The starting design was a 116-residue nanobody modelled against VapC, a tRNA(fMet)-specific endonuclease from Thermaceae.

Target sequence: MKIVLDTNVLIAALLKKGKAYRLVVTFGLEKERFEIVTAIEQLNELKRVLREKFPGVLSPQEIGHFISLFRQAAILVRPTQGVKASPDPDDDIILAIAVASKADYLVSGDKNHLLQLKKINSTKIVSLSWLLKKIAPYGR

Starting design: EVQLVESGGGLVQPGRSLTLSCAASGFTLSNYDMGWYRQAPGKQRELVAAIADDGTFYADSVKGRFTISRDNAKNSIYLQMNSLRPEDTALYYCAAGKSGKAKLYWGQGTQVTVSS

Folding the sequences together gives this model.
């Protein structure tokens, strides 16, 4: 099962040991219940967001360590060019990753655009809670 | 087009409370992360508290004393600051950006001074 994780899901996992942490770290990185898909463009965006939006929350060393672990565990793809399936152009890169990887799911909290789209090609766009229930129906 | 206007700063004694307000215009708060940042003289700007649709974050130095909240109907966020300390003295900024994106829009700031 291949899963694309929206950048905000990755950020939430780093800030607090909640649902995003359980999906990304516990089930994705540690238990390997699914294959994580990303691209260099997403990793660079994640670094920028952590440095610019969350100064002083994570050290540069902590940011670098997570990026290194995530990159080693994830499947890297080149985003498909020309994907414009959302009215928000800021969604283009995450949708392009999903298309390029033929991911089974794209996990997002974006109720306005990505979740309303429901799917792109064969990729289903789902909430964090929906996917947690699918992969850990008994909470484990 | 995007504007953020902070209010509620002032001079207060240690141990007292203040509430900061930030009114947003030019966008709706859904799908935006918003936050309070502060910069003391001679220091780098730091994140104080953030709020998104699905949660809040607090810097360790303010956890338990400060509370961020959001009112989507008023297109505003607030920072309730309790048990204020001299080290909380800073220029406080409201900022907003789309979830998962690095771009931030900034207010002009409101001064908070905690002194005897």
């Amino acid at each position: 099962m291949k899963i694309v994780l929206d950048t905000n899901v990755l950020i939430a996992a780093l800030l607090k040991k909640g649902k995003a942490y359980r999906l990304v770290v516990t089930f994705g990185l540690e238990k390997e219940r699914f294959e994580i898909v990303t691209a260099i463009e997403q990793l660079n965006e994640l670094k920028r967001v952590l440095r610019e939006k969350f100064p002083g929350v994570l050290s540069p060393q902590e940011i670098g360590h997570f990026i290194s672990l995530f990159r080693q565990a994830a499947i890297l793809v080149r985003p498909t060019q020309g994907v414009k399936a959302s009215p928000d152009p800021d969604d283009d890169i995450i949708l392009a990753i999903a298309v390029a990887s033929k991911a089974d799911y794209l996990v997002s909290g974006d109720k306005n655009h990505l979740l309303q789209l429901k799917k792109i090609n064969s990729t289903k766009i789902v909430s964090l809670s929906w996917l947690l229930k699918k992969i850990a129906p008994y909470g484990r | 087009e995007v504007q953020l206007v902070e209010s509620g700063g002032g001079l207060v004694q240690p141990g007292r409370s203040l509430t900061l307000s930030c009114a947003a215009s030019g966008f709706t708060l859904s799908n935006y992360d918003m936050g309070w940042y502060r910069q003391a003289p001679g220091k780098q700007r730091e994140l104080v508290a953030a709020i998104a649709d699905d949660g809040t974050f607090y810097a360790d130095s303010v956890k338990g004393r400060f509370t961020i909240s959001r009112d989507n109907a008023k297109n505003s966020i607030y920072l309730q600051m309790n048990s204020l300390r001299p080290e909380d003295t800073a220029l406080y900024y409201c900022a907003a950006g789309k979830s998962g994106k690095a771009k931030l829009y900034w207010g002009q700031g409101t001064q908070v001074t905690v002194s005897s």

All structures were computed, and each binding outcome is a prediction from a modelled interface, not a measurement. Numbering is sequential along each chain and follows no antibody scheme.

The binder's CDR3 lay against a charged, largely helical surface, pairing Lys98 with target Asp88 and Asp90, and Lys101 with target Glu45. Target Lys53 formed a salt bridge with Asp33 of CDR1 and met binder Tyr37 and Leu104. Framework Leu47 and CDR2 Phe57 covered a hydrophobic patch made of target Leu15, Phe54 and Val57.

When G100V was introduced into CDR3, predicted binding held about steady. Glycine had only grazed the target, whereas valine rested against target Asn8, Ile11 and Phe54. The pose shifted, giving binder Lys101 new salt bridges but costing Asp33 its bridge to target Lys53, so gains and losses may have cancelled. The starting design was kept.

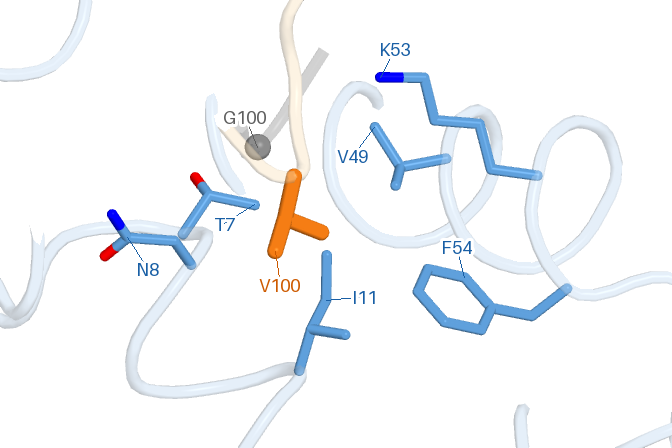
G100V is shown with the old residue in gray, the new in orange, and target residues including Asn8, Ile11 and Phe54 in blue. Here and below, any dashes link polar atoms that lie close in one sampled model; the description keeps to bonds found in a majority of the models.

With G97E applied, binding was predicted to drop sharply. Gly97 of CDR3 had sat just within reach of target Lys53, and the variant could not be placed reliably. Glutamate can pair with lysine, but there may have been too little room for it.

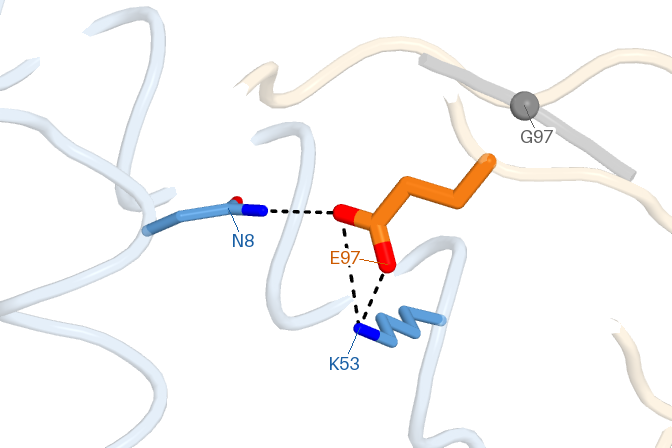
G97E is shown beside target Asn8 and Lys53.

The A102I variant looked, in prediction, like a far worse binder than the starting design. The CDR3 alanine had nestled against target Arg48, Val49 and Glu52, while isoleucine gave no dependable pose. A branched side chain probably crowded that helix.

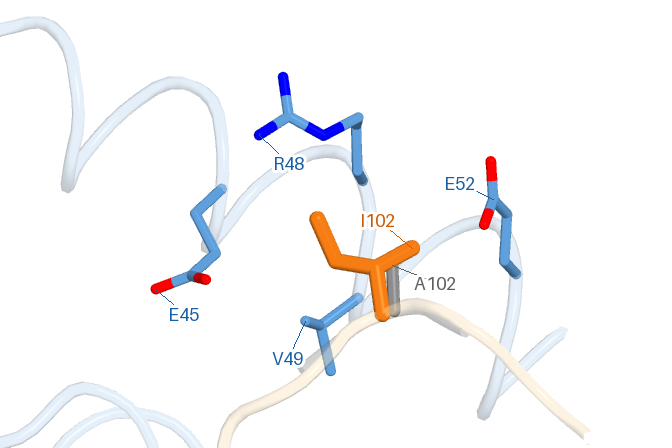
A102I is laid onto the earlier pose, near target Glu45, Arg48, Val49 and Glu52.

When D33S was introduced into CDR1, computed binding declined steeply, and the binder's placement became uncertain. Short, neutral serine could not reproduce the salt bridge to target Lys53, which suggested that this pose relied on the charge pair.

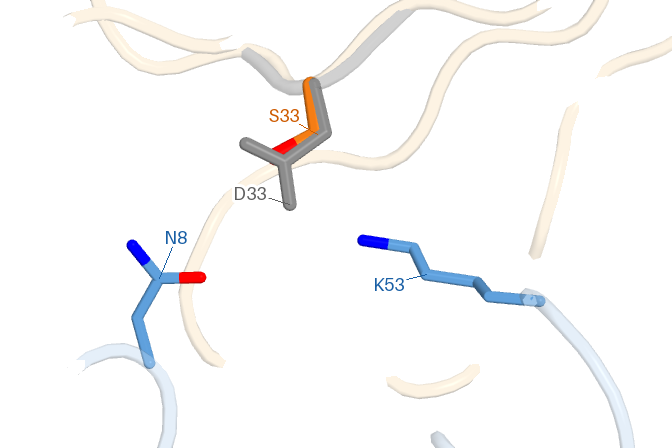
D33S is laid onto the earlier pose, with target Asn8 and Lys53.

With N31G/S99F applied, expected binding went down. Asn31 of CDR1 had brushed the target loop around Asn112, and Ser99 of CDR3 had leaned on target Asn8. No convincing complex emerged, so the effects of a more flexible glycine and a bulky ring could not be separated.

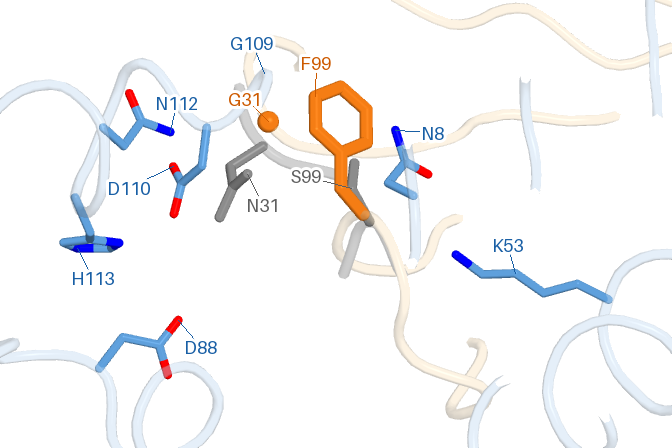
N31G/S99F is shown among target residues including Asn8, Asp88 and Asn112.

The G55L variant was predicted to be a better binder than the starting design. Gly55 of CDR2 had made no lasting contact, but leucine reached target Lys16, whose long hydrocarbon stem can suit a nonpolar partner. Binder Ala52 also came against target Phe54. This became the best design so far.

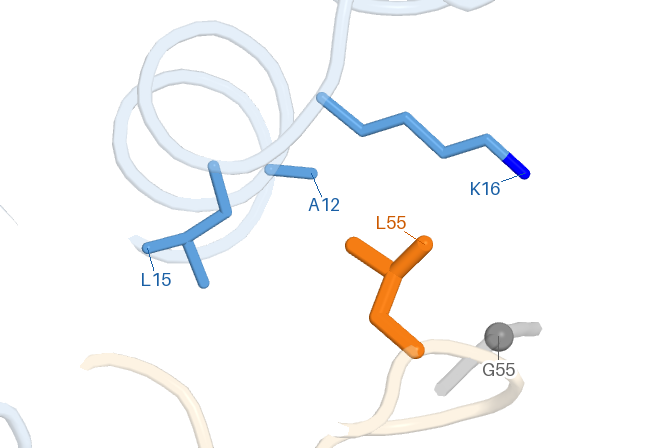
G55L is shown with target Ala12, Leu15 and Lys16.

When L55V was introduced into that design, predicted binding changed little. Valine touched both target Leu15 and Lys16, while binder Phe57 lost contact with target Leu15 and Phe54. Either aliphatic side chain seemed to serve, and leucine was retained.

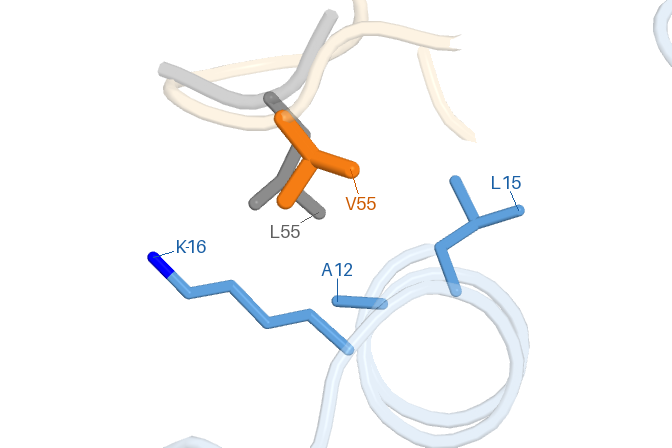
L55V is shown beside target Ala12, Leu15 and Lys16.

With G100Q applied, modelled binding fell a long way, leaving no trustworthy pose. The glycine had lain near target Thr7, Asn8 and Val49. Since valine had been tolerated, the likely difficulty was fitting glutamine's greater length and polar amide into this space.

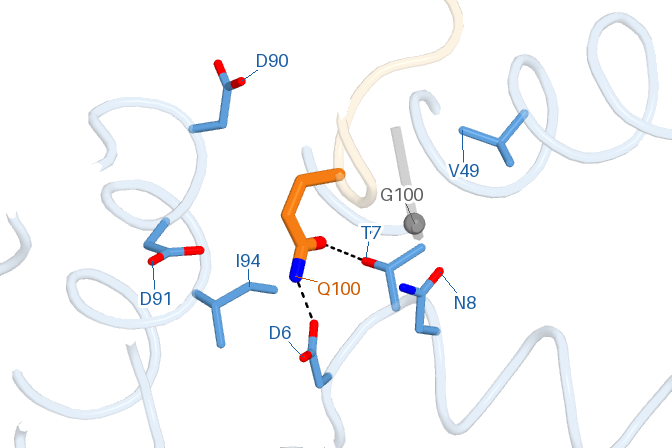
G100Q is shown among target residues including Thr7, Asn8, Val49 and Asp90.

The K101S/A102T variant looked much weaker in prediction than the best design so far, and its pose was unresolved. It removed the lysine that paired with target Glu45 and enlarged the alanine facing target Arg48 and Val49. Either change could have been responsible.

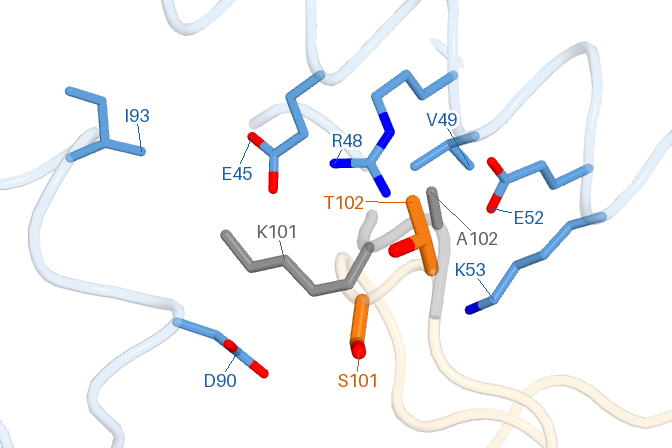
K101S/A102T is shown with target residues including Glu45, Arg48, Val49 and Asp90.

When A52L was introduced into CDR2, predicted binding improved. Alanine had reached only target Phe54, whereas leucine also met Ile11 and Leu15, apparently filling the hydrophobic patch more completely. The backbone of binder Gly100 gained a hydrogen bond to target Asn8, although some packing elsewhere was lost. Leu52 was carried forward with Leu55.

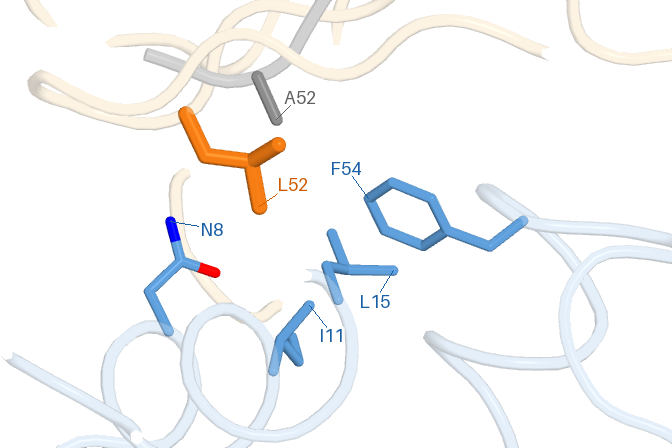
A52L is shown with target Asn8, Ile11, Leu15 and Phe54.

With F57Y/K101S applied, computed binding stayed roughly flat, and neither substitution was kept. Tyrosine preserved the ring's contacts with target Leu15 and Val57. Serine kept the backbone hydrogen bond to target Lys53 but gave up Glu45 and Asp90. Binder Lys98 also lost its salt bridges, while binder Asp54 gained one to target Lys111. Lys101 thus seemed replaceable here, casting suspicion on A102T in the earlier pair.

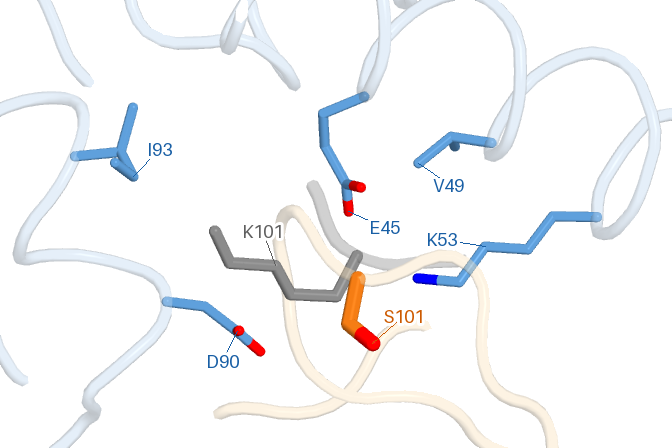
K101S is shown near target Glu45, Val49, Lys53, Asp90 and Ile93.

The L29V/G97S variant was modelled as a better binder than the best design so far, and replaced it. Ser97 lay against target Lys53 and hydrogen-bonded to it, while binder Lys98 lost its backbone bond to that residue. The bridge from binder Asp54 to target Lys111 appeared again. Position 29 in CDR1 had no persistent target contact before or after, but an effect on loop shape was possible, so the gain belonged to the pair.

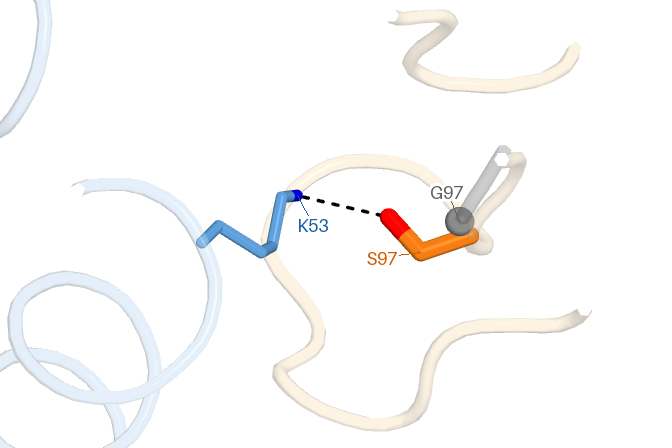
G97S is shown beside target Lys53.

When D53A/A102T was introduced, predicted binding declined severely, with no reliable placement. Asp53 of CDR2 had rested on target Gly109, and binder Ala102 on the helix carrying target Val49. The result fitted crowding at position 102, although threonine was never tested alone and losing the aspartate may also have mattered.

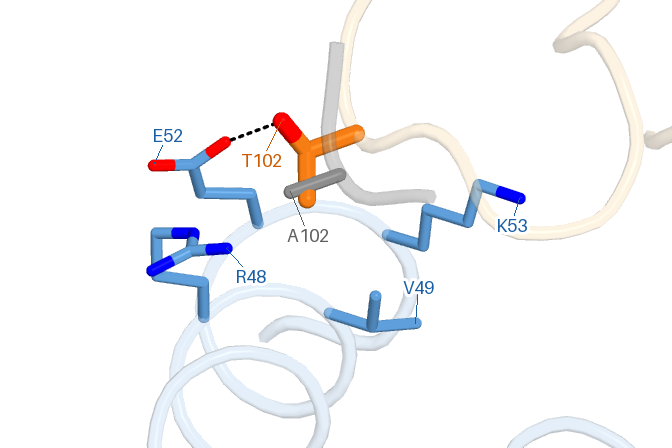
A102T is shown with target Arg48, Val49, Glu52 and Lys53.

With N31S/S97G applied, expected binding stayed about level, and the design was left unchanged. Ser31 still touched target Asn112 but lacked asparagine's hydrogen bond. Gly97 gave up serine's bond to target Lys53, and the backbone bond from binder Lys98 returned, perhaps compensating. This cautioned against crediting Ser97 alone for the earlier gain.

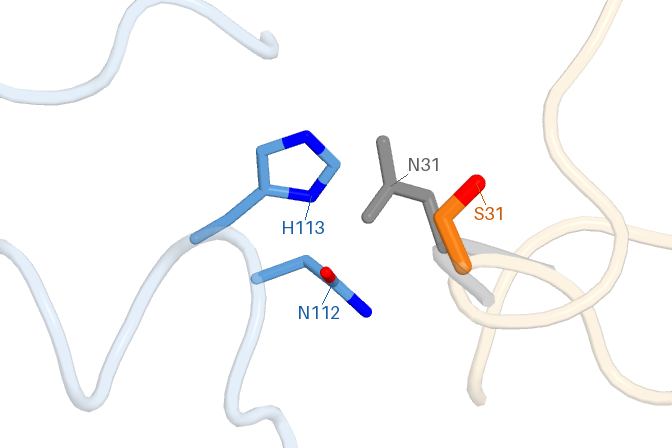
N31S is shown beside target Asn112 and His113.

The D53I variant was predicted to be a worse binder than the best design so far. Isoleucine still met target Gly109, but binder Ser30 and Asp33 lost hydrogen bonds to target Asn112 and Asn8, respectively, and binder Asp54 lost its salt bridge. A branched hydrophobic residue beside this polar target loop may have disturbed the surrounding contacts.

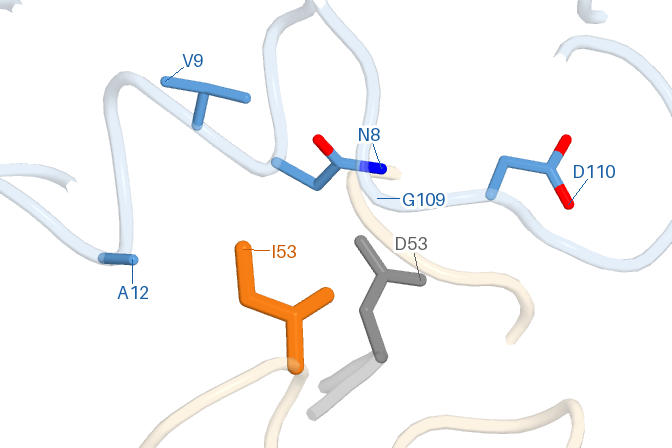
D53I is shown with target Asn8, Val9, Ala12, Gly109 and Asp110.

The best design overall carried L29V/A52L/G55L/G97S and was predicted to bind far better than the start, with a confidently modelled interface.

Final design: EVQLVESGGGLVQPGRSLTLSCAASGFTVSNYDMGWYRQAPGKQRELVAAILDDLTFYADSVKGRFTISRDNAKNSIYLQMNSLRPEDTALYYCAASKSGKAKLYWGQGTQVTVSS

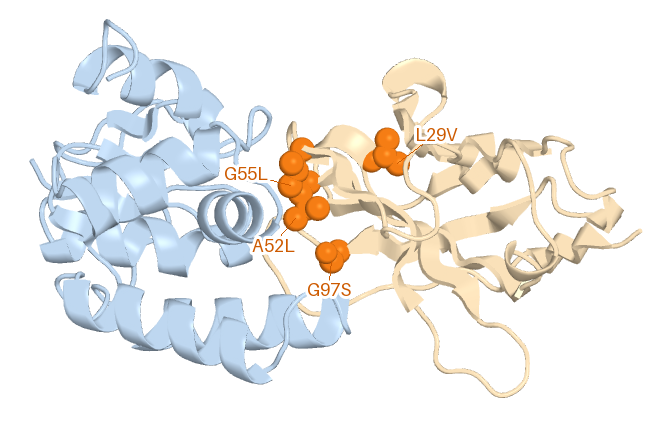
The whole final complex is shown with the target in pale blue, the binder in pale orange, and side chains that differ from the start as orange spheres.

Against this target, the predictions favored a binder that covered the hydrophobic patch and surrounded target Lys53 with polar partners. The clearest gains came from aliphatic side chains in CDR2: leucine at 52 against target Phe54, and leucine at 55 against target Leu15 and Lys16, where valine did about as well. Binder Leu47 and an aromatic ring at 57 completed that surface. Around target Lys53, the favored design held Asp33, Tyr37 and a small residue at 97, with serine adopted alongside Val29. Binder Asp53 and Asp54 faced the loop bearing target Gly109 and Lys111. Binder Lys98 and Lys101 matched the target's acidic residues, although their salt bridges appeared dispensable in one variant.

The predictions disfavored serine at binder position 33, isoleucine at 53, and long polar side chains at 97 or 100. They also favored keeping alanine at 102, since every variant that enlarged it was predicted to bind far worse.